# Mutating a minibinder against a peptidase A2 domain-containing protein

The target was a peptidase A2 domain-containing protein from Gammaproteobacteria.

Target sequence: MESQAEKSKSLPPEASGTPICFLLSGEKLSEQPIEHNMIPILRIAIAPVSLEDFNQPASETSGEYIVNALVDTGADGVFIDEDFAKASGFLSNRSTEVFSAGSTTEQKIYPAGFLLQDSKSHYRQNAQFISMPLRKNGRKYDVVLGMQFLSNGILTMDFDSKIFRFEFTTKSNK

Starting binder sequence: MIFEVAYYGRIVARYRAADSREAIEAFVAEEARELNKDGRERVYMFEVYPDGGPDRYFAVTVDRDGKAVVEELRSFAAR

In silico complex, binder last:
């Protein structure tokens, strides 16, 4: 067997922050917006974290899942698809009430660690994700990253210059 | 078999290889210097598209000396 490179390539661009891409059919991503359904995505690696480990500094974990995360300035918190969390072995021992569709529902809280690529440093974050029926409601992503996440950095959505990224600017909260 | 290495959907290299793991390891070995040009530890996420198989996903951690660790990420089956 022979490994042989035959390629035309351009390496990831030298830029600060993580690219934001746009969702295509088959859950693939495009670097540029497409007509209709411009759904902004950060691709993340996510894995469960126990409550005991949650209070420790974030650490490298194995067995992480690659998922698409919606960038959602209209959401306050971070959310994870209920069916994905259950099927992927995430654990929950707490619940919270969530108002949706004119009613109150009880949703589970799933501690998890997640990772985005960064051009200058390795960012790992722990968060308590609130379950939601994203897939059941027809969404093609498993995570929502709202303003509590986005407020930790600079969100760039420049349709004129075609620059779409998120860059962490806070190393530790005061 | 030809495997395409992609970064967030953009194909950055193609390799004749036996499997996706071999392709991403070849890519990382060839590009280690460019992946570590800041001299800092970095983590990249790459996709590998096989001809006729499921897409595979890899996290590549490149340390400050340019040494890389490749770990496959799980993908949840389509629903």
């Amino acid at each position: 067997m022979e490994s042989q490179a035959e390629k035309s390539k351009s390496l990831p661009p030298e830029a600060s922050g993580t690219p934001i891409c746009f969702l295509l059919s088959g859950e693939k991503l495009s670097e540029q917006p497409i007509e209709h359904n411009m759904i902004p995505i950060l691709r993340i690696a996510i894995a469960p974290v126990s409550l005991e480990d949650f209070n420790q500094p974030a650490s490298e974990t194995s067995g992480e899942y690659i998922v698409n995360a919606l960038v959602d300035t209209g959401a306050d918190g971070v959310f994870i698809d209920e069916d994905f969390a259950k099927a992927s072995g995430f654990l929950s021992n707490r619940s919270t009430e969530v108002f949706s569709a004119g009613s109150t529902t009880e949703q589970k809280i799933y501690p998890a660690g997640f990772l985005l690529q960064d051009s200058k440093s390795h960012y790992r974050q722990n968060a308590q994700f609130i379950s939601m029926p994203l897939r059941k409601n027809g969404r093609k992503y498993d995570v929502v990253l709202g303003m509590q996440f986005l407020s930790n950095g600079i969100l760039t959505m420049d349709f004129d210059s075609k620059i779409f990224r998120f860059e962490f600017t806070t190393k530790s909260n005061k | 078999m030809i495997f395409e290495v992609a970064y967030y959907g953009r194909i950055v290299a193609r390799y004749r290889a036996a499997d996706s793991r071999e392709a991403i390891e070849a890519f990382v070995a060839e590009e280690a210097r460019e992946l570590n040009k800041d001299g800092r530890e970095r983590v990249y996420m790459f996709e590998v598209y096989p001809d006729g198989g499921p897409d595979r996903y890899f996290a590549v951690t490149v340390d400050r000396d340019g040494k890389a660790v490749v770990e496959e990420l799980r993908s949840f089956a389509a629903r």

Every structure and outcome here reflects a computational prediction of the interface, not a laboratory measurement.

## Ala78Pro

Ala78Pro on the binder brought predicted binding down relative to the starting design, the first incumbent. Ala78 sat in a loop without steady target contact, and the proline variant could not be placed confidently on the target. No lost contact explained this, though proline may have restricted a backbone that needed freedom.

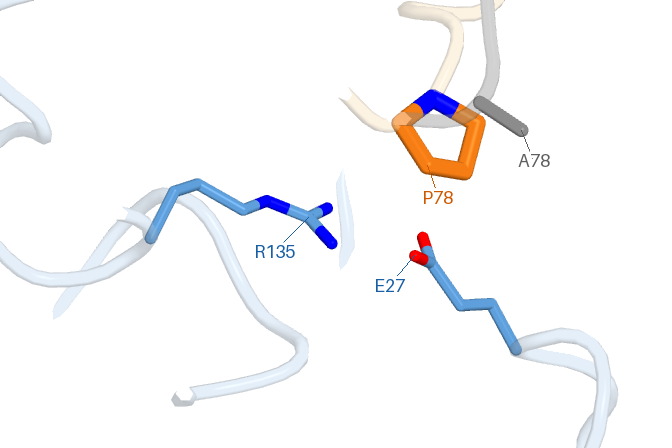
Ala78Pro, with the old side chain in gray, the new one in orange, and target residues Glu27 and Arg135 in blue. In every panel, a dashed line is a polar contact in that particular model; only those that persist from model to model count as bonds in the text.

## Glu47Phe

Carrying Glu47Phe, the modelled complex appeared less stable than the incumbent. Glu47, on the binder's third strand, had formed a salt bridge with target Arg43. With phenylalanine, no reliable binding arrangement emerged, plausibly because a neutral ring could not replace that charge pairing.

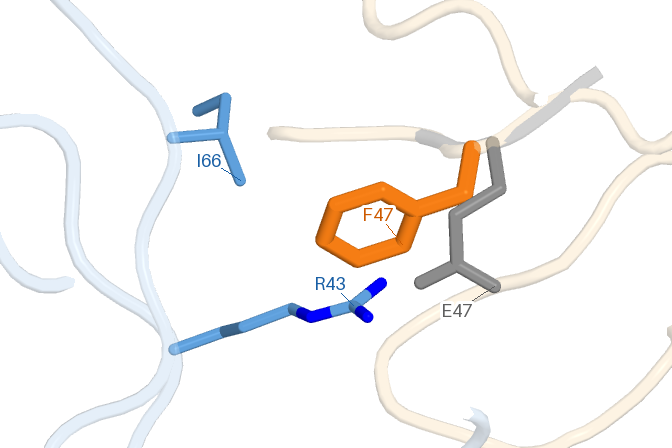
Glu47Phe beside target Arg43 and Ile66.

## Gly9Ala

With Gly9Ala, the binder was expected to bind far more tightly. Gly9, in a loop, had only grazed target Leu29, whereas alanine packed against both Leu29 and Ser30. The added methyl group probably filled a small gap against this target strand, and may also have steadied the loop.

Elsewhere, binder Tyr8 traded target Cys21 for Gln117, and binder Tyr57 gained packing against target Arg43. Binder Asp38 was no longer near the like charge of target Glu14, while binder Arg42 lost its packing with target Ser119. The variant became the incumbent, and Ala9 was carried forward.

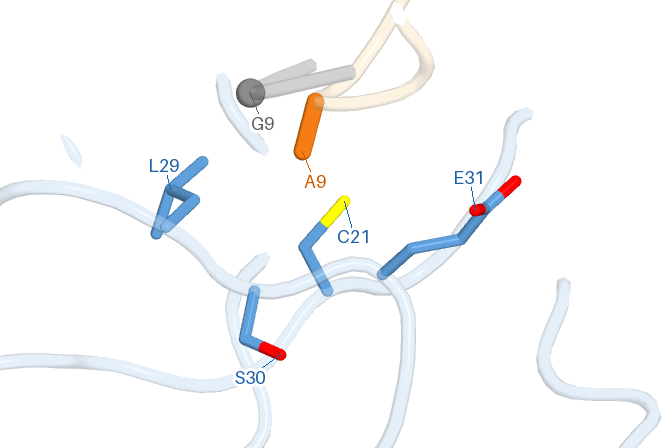
Gly9Ala with target Cys21, Leu29, Ser30 and Glu31.

## Tyr8Phe

Following Tyr8Phe, the target was predicted to be bound about as well as by the incumbent. Either ring at this binder loop position lay against target Thr18, Pro19 and Gln117, which suggested that the hydroxyl contributed little. Some contacts shifted elsewhere without a net benefit, and Tyr8 stayed.

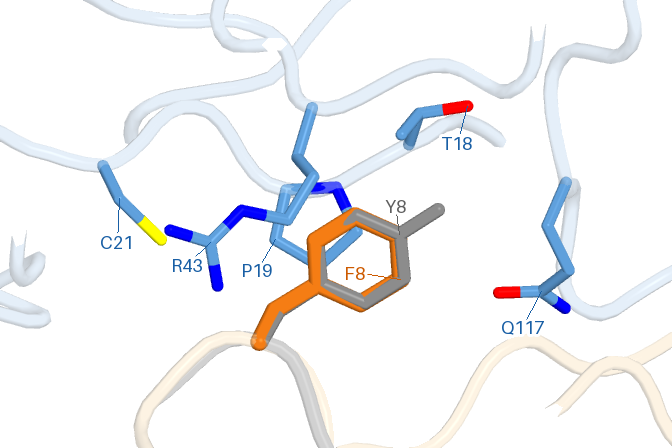
Tyr8Phe among target Thr18, Pro19, Cys21, Arg43 and Gln117.

## Ala59Thr

Computed binding strength for the Ala59Thr variant seemed level with the incumbent. Ala59, on the binder's fourth strand, had no consistent target partner, and threonine only brushed target Leu115. The slightly larger side chain apparently reached too little of the target to matter, and it was not kept.

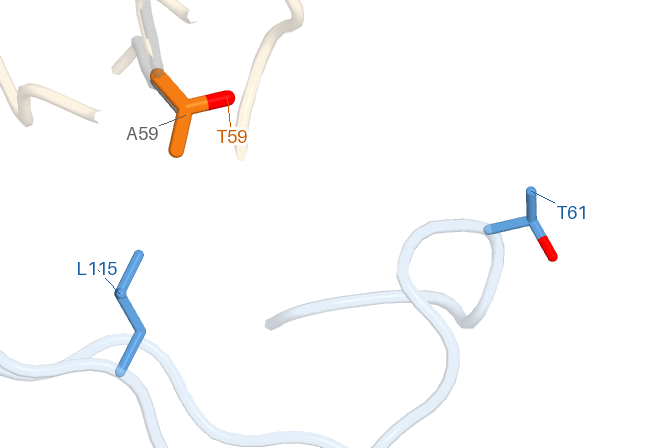
Ala59Thr near target Thr61 and Leu115.

## Arg74Ser

Arg74Ser on the binder lowered predicted binding relative to the incumbent. Serine preserved this loop residue's backbone hydrogen bonds with target Glu64 and Ile66 and still rested against target Tyr65, but the hydrogen bond to Tyr65 disappeared. Arginine's length or charge therefore seemed to add something beyond the backbone pairing.

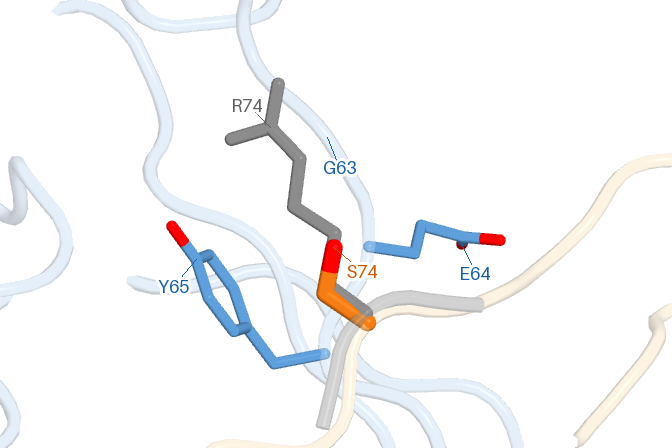
Arg74Ser alongside target Gly63, Glu64 and Tyr65.

## Glu47Tyr

With Glu47Tyr in place, the modelled complex appeared far less stable than the incumbent. The mutation removed the third-strand carboxylate that paired with target Arg43, and the binder's placement became uncertain. Tyrosine, like phenylalanine, is bulky and uncharged, so the two results together pointed to a need for negative charge here, or to poor tolerance of a ring.

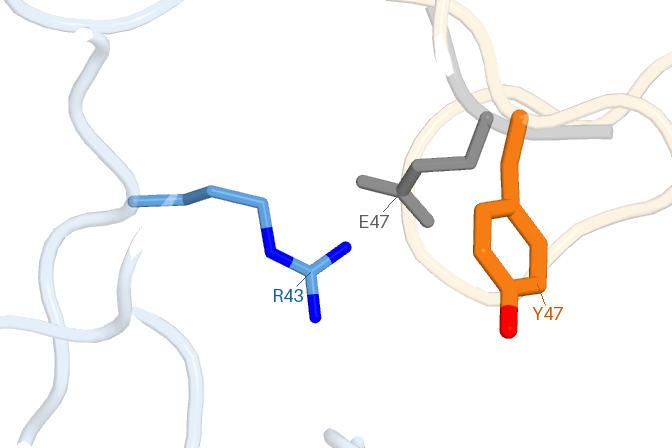
Glu47Tyr and target Arg43.

## Tyr44Met

With Tyr44Met, the binder was expected to bind about as tightly as before. Tyr44, on the third strand, had touched target Pro12 and Gln117, while methionine kept only Gln117. Binder Phe46 meanwhile gained contact with target Leu11. The Pro12 contact was probably either minor or compensated, and the incumbent stood.

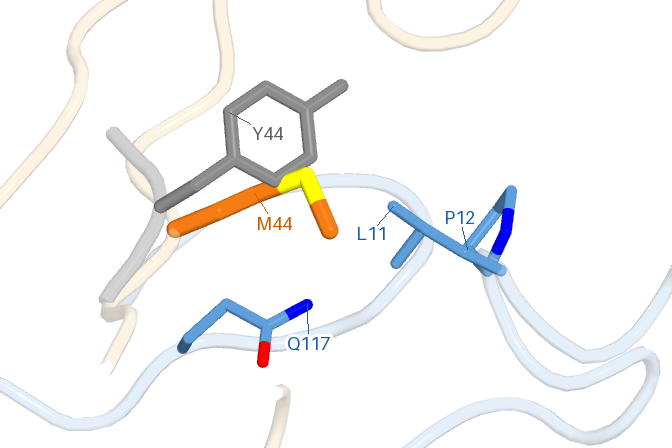
Tyr44Met with target Leu11, Pro12 and Gln117.

## Val43Ala

Following Val43Ala, the target was predicted to be bound less well than by the incumbent. Val43, on the binder's third strand, had packed against target His122 and made a backbone hydrogen bond to it. Alanine merely skimmed target Gln117, Asp118 and His122, and binder Tyr7 and Tyr8 lost their packing against Gln117. New contacts elsewhere apparently could not make up for removing valine's branched side chain, which also suits a strand better than alanine's.

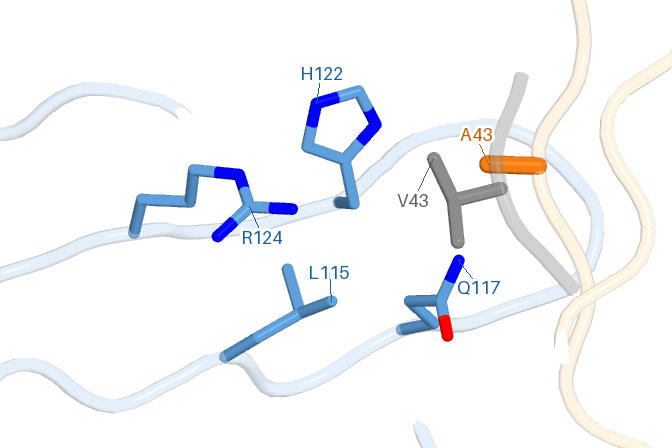
Val43Ala among target Leu115, Gln117, His122 and Arg124.

## Leu73Asp

Predicted binding strength for the Leu73Asp variant was far lower than for the incumbent. From a binder loop, Leu73 had nestled against target Ala45 and Ile66; with aspartate, the prediction settled on no trustworthy arrangement. A likely reason was the cost of stripping water from a carboxylate to set it against nonpolar side chains.

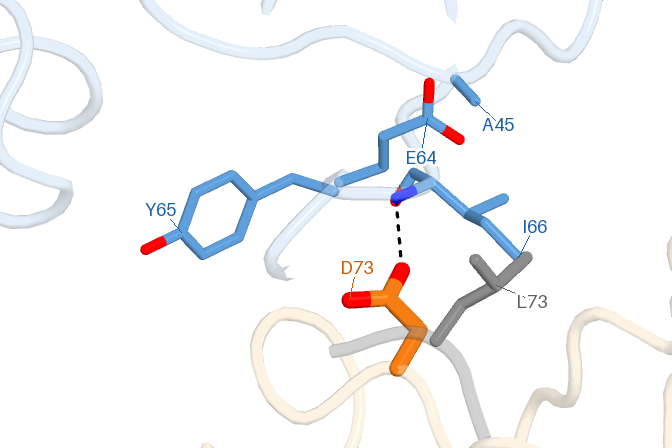
Leu73Asp beside target Ala45, Glu64, Tyr65 and Ile66.

## Tyr57Leu

Tyr57Leu on the binder sent predicted binding far below that of the incumbent. Tyr57, on the fourth strand, had lain against target Arg43 and Ile66, and the leucine variant could not be positioned reliably. Hydrophobicity alone seemed insufficient: a broad, flat ring can span an arginine and an aliphatic neighbor in a way that leucine may not.

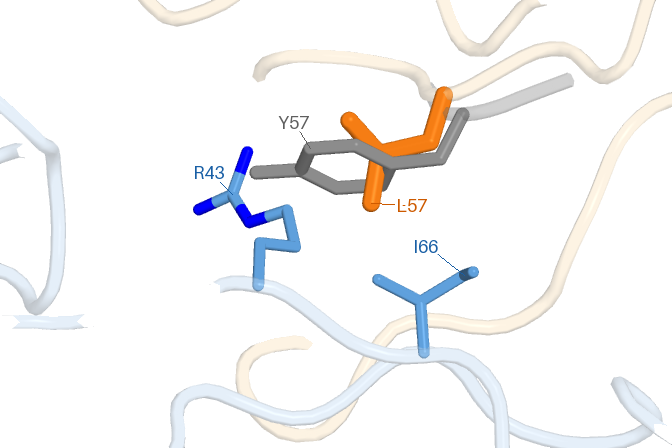
Tyr57Leu with target Arg43 and Ile66.

## Phe27Gln

Carrying Phe27Gln, the computed complex appeared much less stable than the incumbent. Phe27, on the binder's first helix, had made nonpolar contact with target Leu11, and glutamine left the binding geometry unresolved. The polar amide was presumably a poor partner for leucine, and losing the ring may also have loosened the binder's own fold.

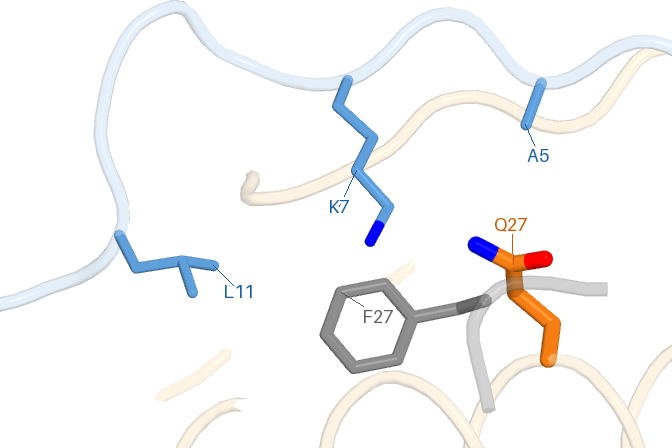
Phe27Gln near target Ala5, Lys7 and Leu11.

## Tyr44Phe

With Tyr44Phe, the binder was expected to hold the target about as tightly as the incumbent did. Like methionine at this strand position, phenylalanine kept the contact with target Gln117 and gave up target Pro12. The site thus seemed to accept different large side chains without needing the hydroxyl. Tyr44 was retained.

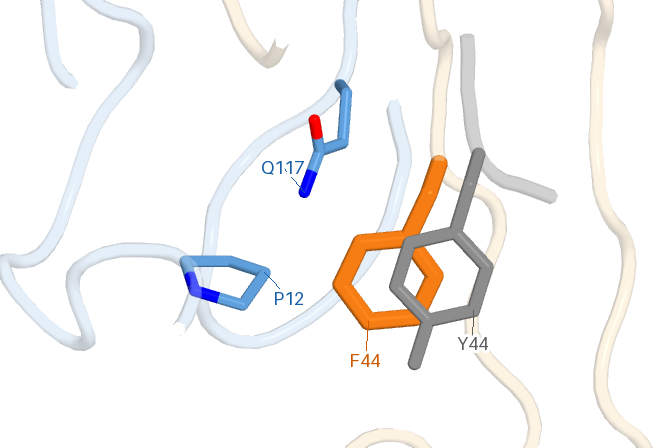
Tyr44Phe beside target Pro12 and Gln117.

## Glu41Pro

After Glu41Pro, the target was predicted to be bound roughly as well as by the incumbent. Glutamate and proline each made only glancing contact with target His122. This binder loop position apparently needed no charge and tolerated a stiffer backbone, but the mutation was not adopted.

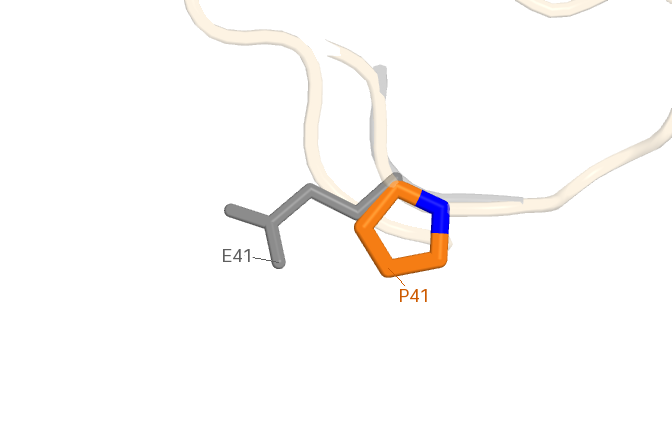
Glu41Pro on the binder, with no target residue close enough to be drawn.

## Arg74Glu

Modelled binding strength for the Arg74Glu variant seemed far lower than for the incumbent. As with serine, the loop kept its backbone pairing with target Glu64 and Ile66 and its packing against target Tyr65, but lost the hydrogen bond to Tyr65. Elsewhere, binder Asp55 lost its salt bridge with target Lys28, while binder Glu30 gained one with target Lys7. Placing a negative charge near target Glu64 may explain why glutamate fared worse than neutral serine.

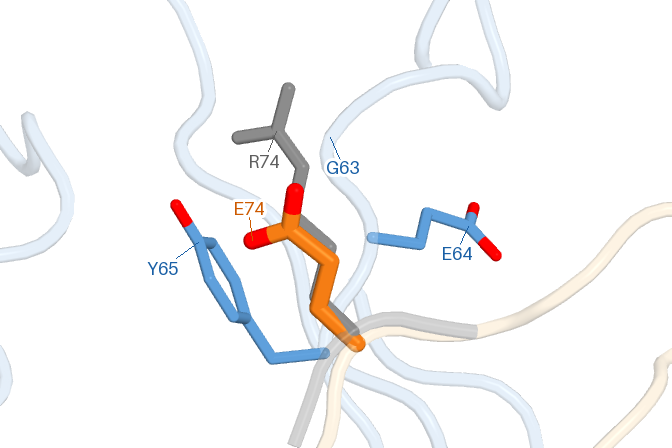
Arg74Glu alongside target Gly63, Glu64 and Tyr65.

## Phe46Met

Phe46Met on the binder reduced predicted binding relative to the incumbent. Neither side chain at this third-strand position touched the target consistently, so direct contacts did not explain the decline. The ring may have helped support the binder's own structure.

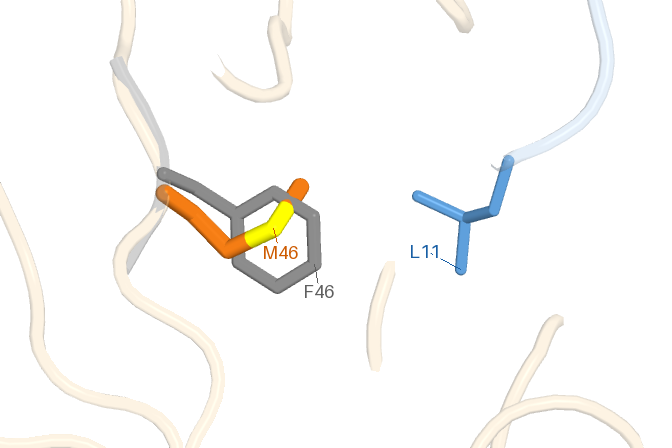
Phe46Met and target Leu11.

## Ala59Lys

Carrying Ala59Lys, the modelled complex appeared more stable than the incumbent. Where alanine had made no steady contact, lysine reached from the binder's fourth strand to form salt bridges with target Glu60 and Glu64 and a hydrogen bond to the backbone of target Thr61. Its length and positive charge, both missing in threonine, probably suited this acidic loop.

The gain came despite like charges meeting: binder Lys59 lay near target Arg124, and binder Glu71 near target Glu60. Binder Leu73 also lost contact with target Ala45, and binder Arg74 lost its hydrogen bond to target Tyr65, suggesting that neither interaction was indispensable. The variant became the incumbent.

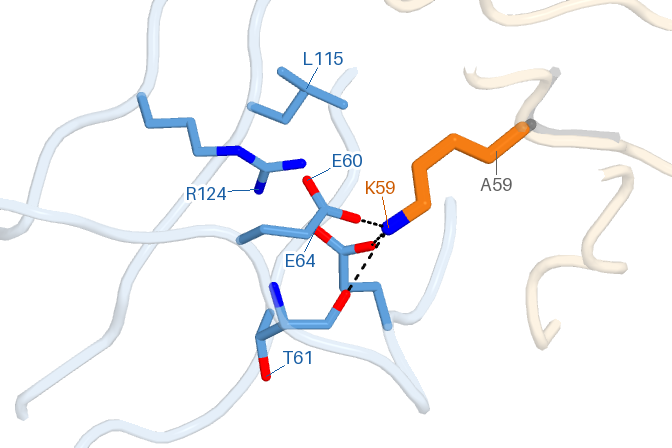
Ala59Lys among target Glu60, Thr61, Glu64, Leu115 and Arg124.

## Gly9Ala and Ala59Lys together

The best design overall combined Gly9Ala and Ala59Lys. It was predicted to bind far better than the starting design, with a confidently modelled interface.

Final binder sequence: MIFEVAYYARIVARYRAADSREAIEAFVAEEARELNKDGRERVYMFEVYPDGGPDRYFKVTVDRDGKAVVEELRSFAAR

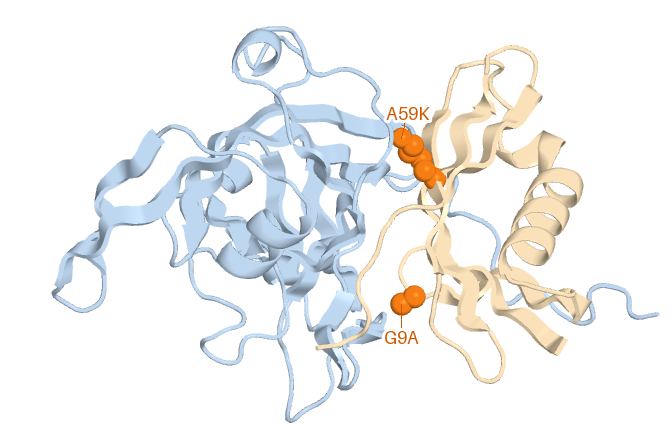
The whole final complex, with the target in pale blue, the binder in pale orange, and the side chains from Gly9Ala and Ala59Lys as orange spheres.

## What this target wants from a binder

The predictions favored alanine at binder position 9, fitted against target Leu29 and Ser30, and a long, positive side chain at position 59, reaching target Glu60 and Glu64. Both gains arose where a very small residue had made little or no contact.

They also favored keeping the residues that appeared to carry the interface. On the binder's strands, these were acidic Glu47 opposite target Arg43, aromatic Tyr57 across target Arg43 and Ile66, and branched Val43 against target His122. Beyond the strands, they were nonpolar Leu73 against target Ile66, aromatic Phe27 near target Leu11, and Arg74, whose backbone paired with target Glu64 and Ile66. Phenylalanine was also preferred to methionine at binder position 46.

The mutations tried at binder positions 8, 41 and 44 made little predicted difference. Those to avoid put rings at 47, acids at 73 or 74, a polar side chain at 27, smaller residues at 43, 57 or 74, or proline at 78.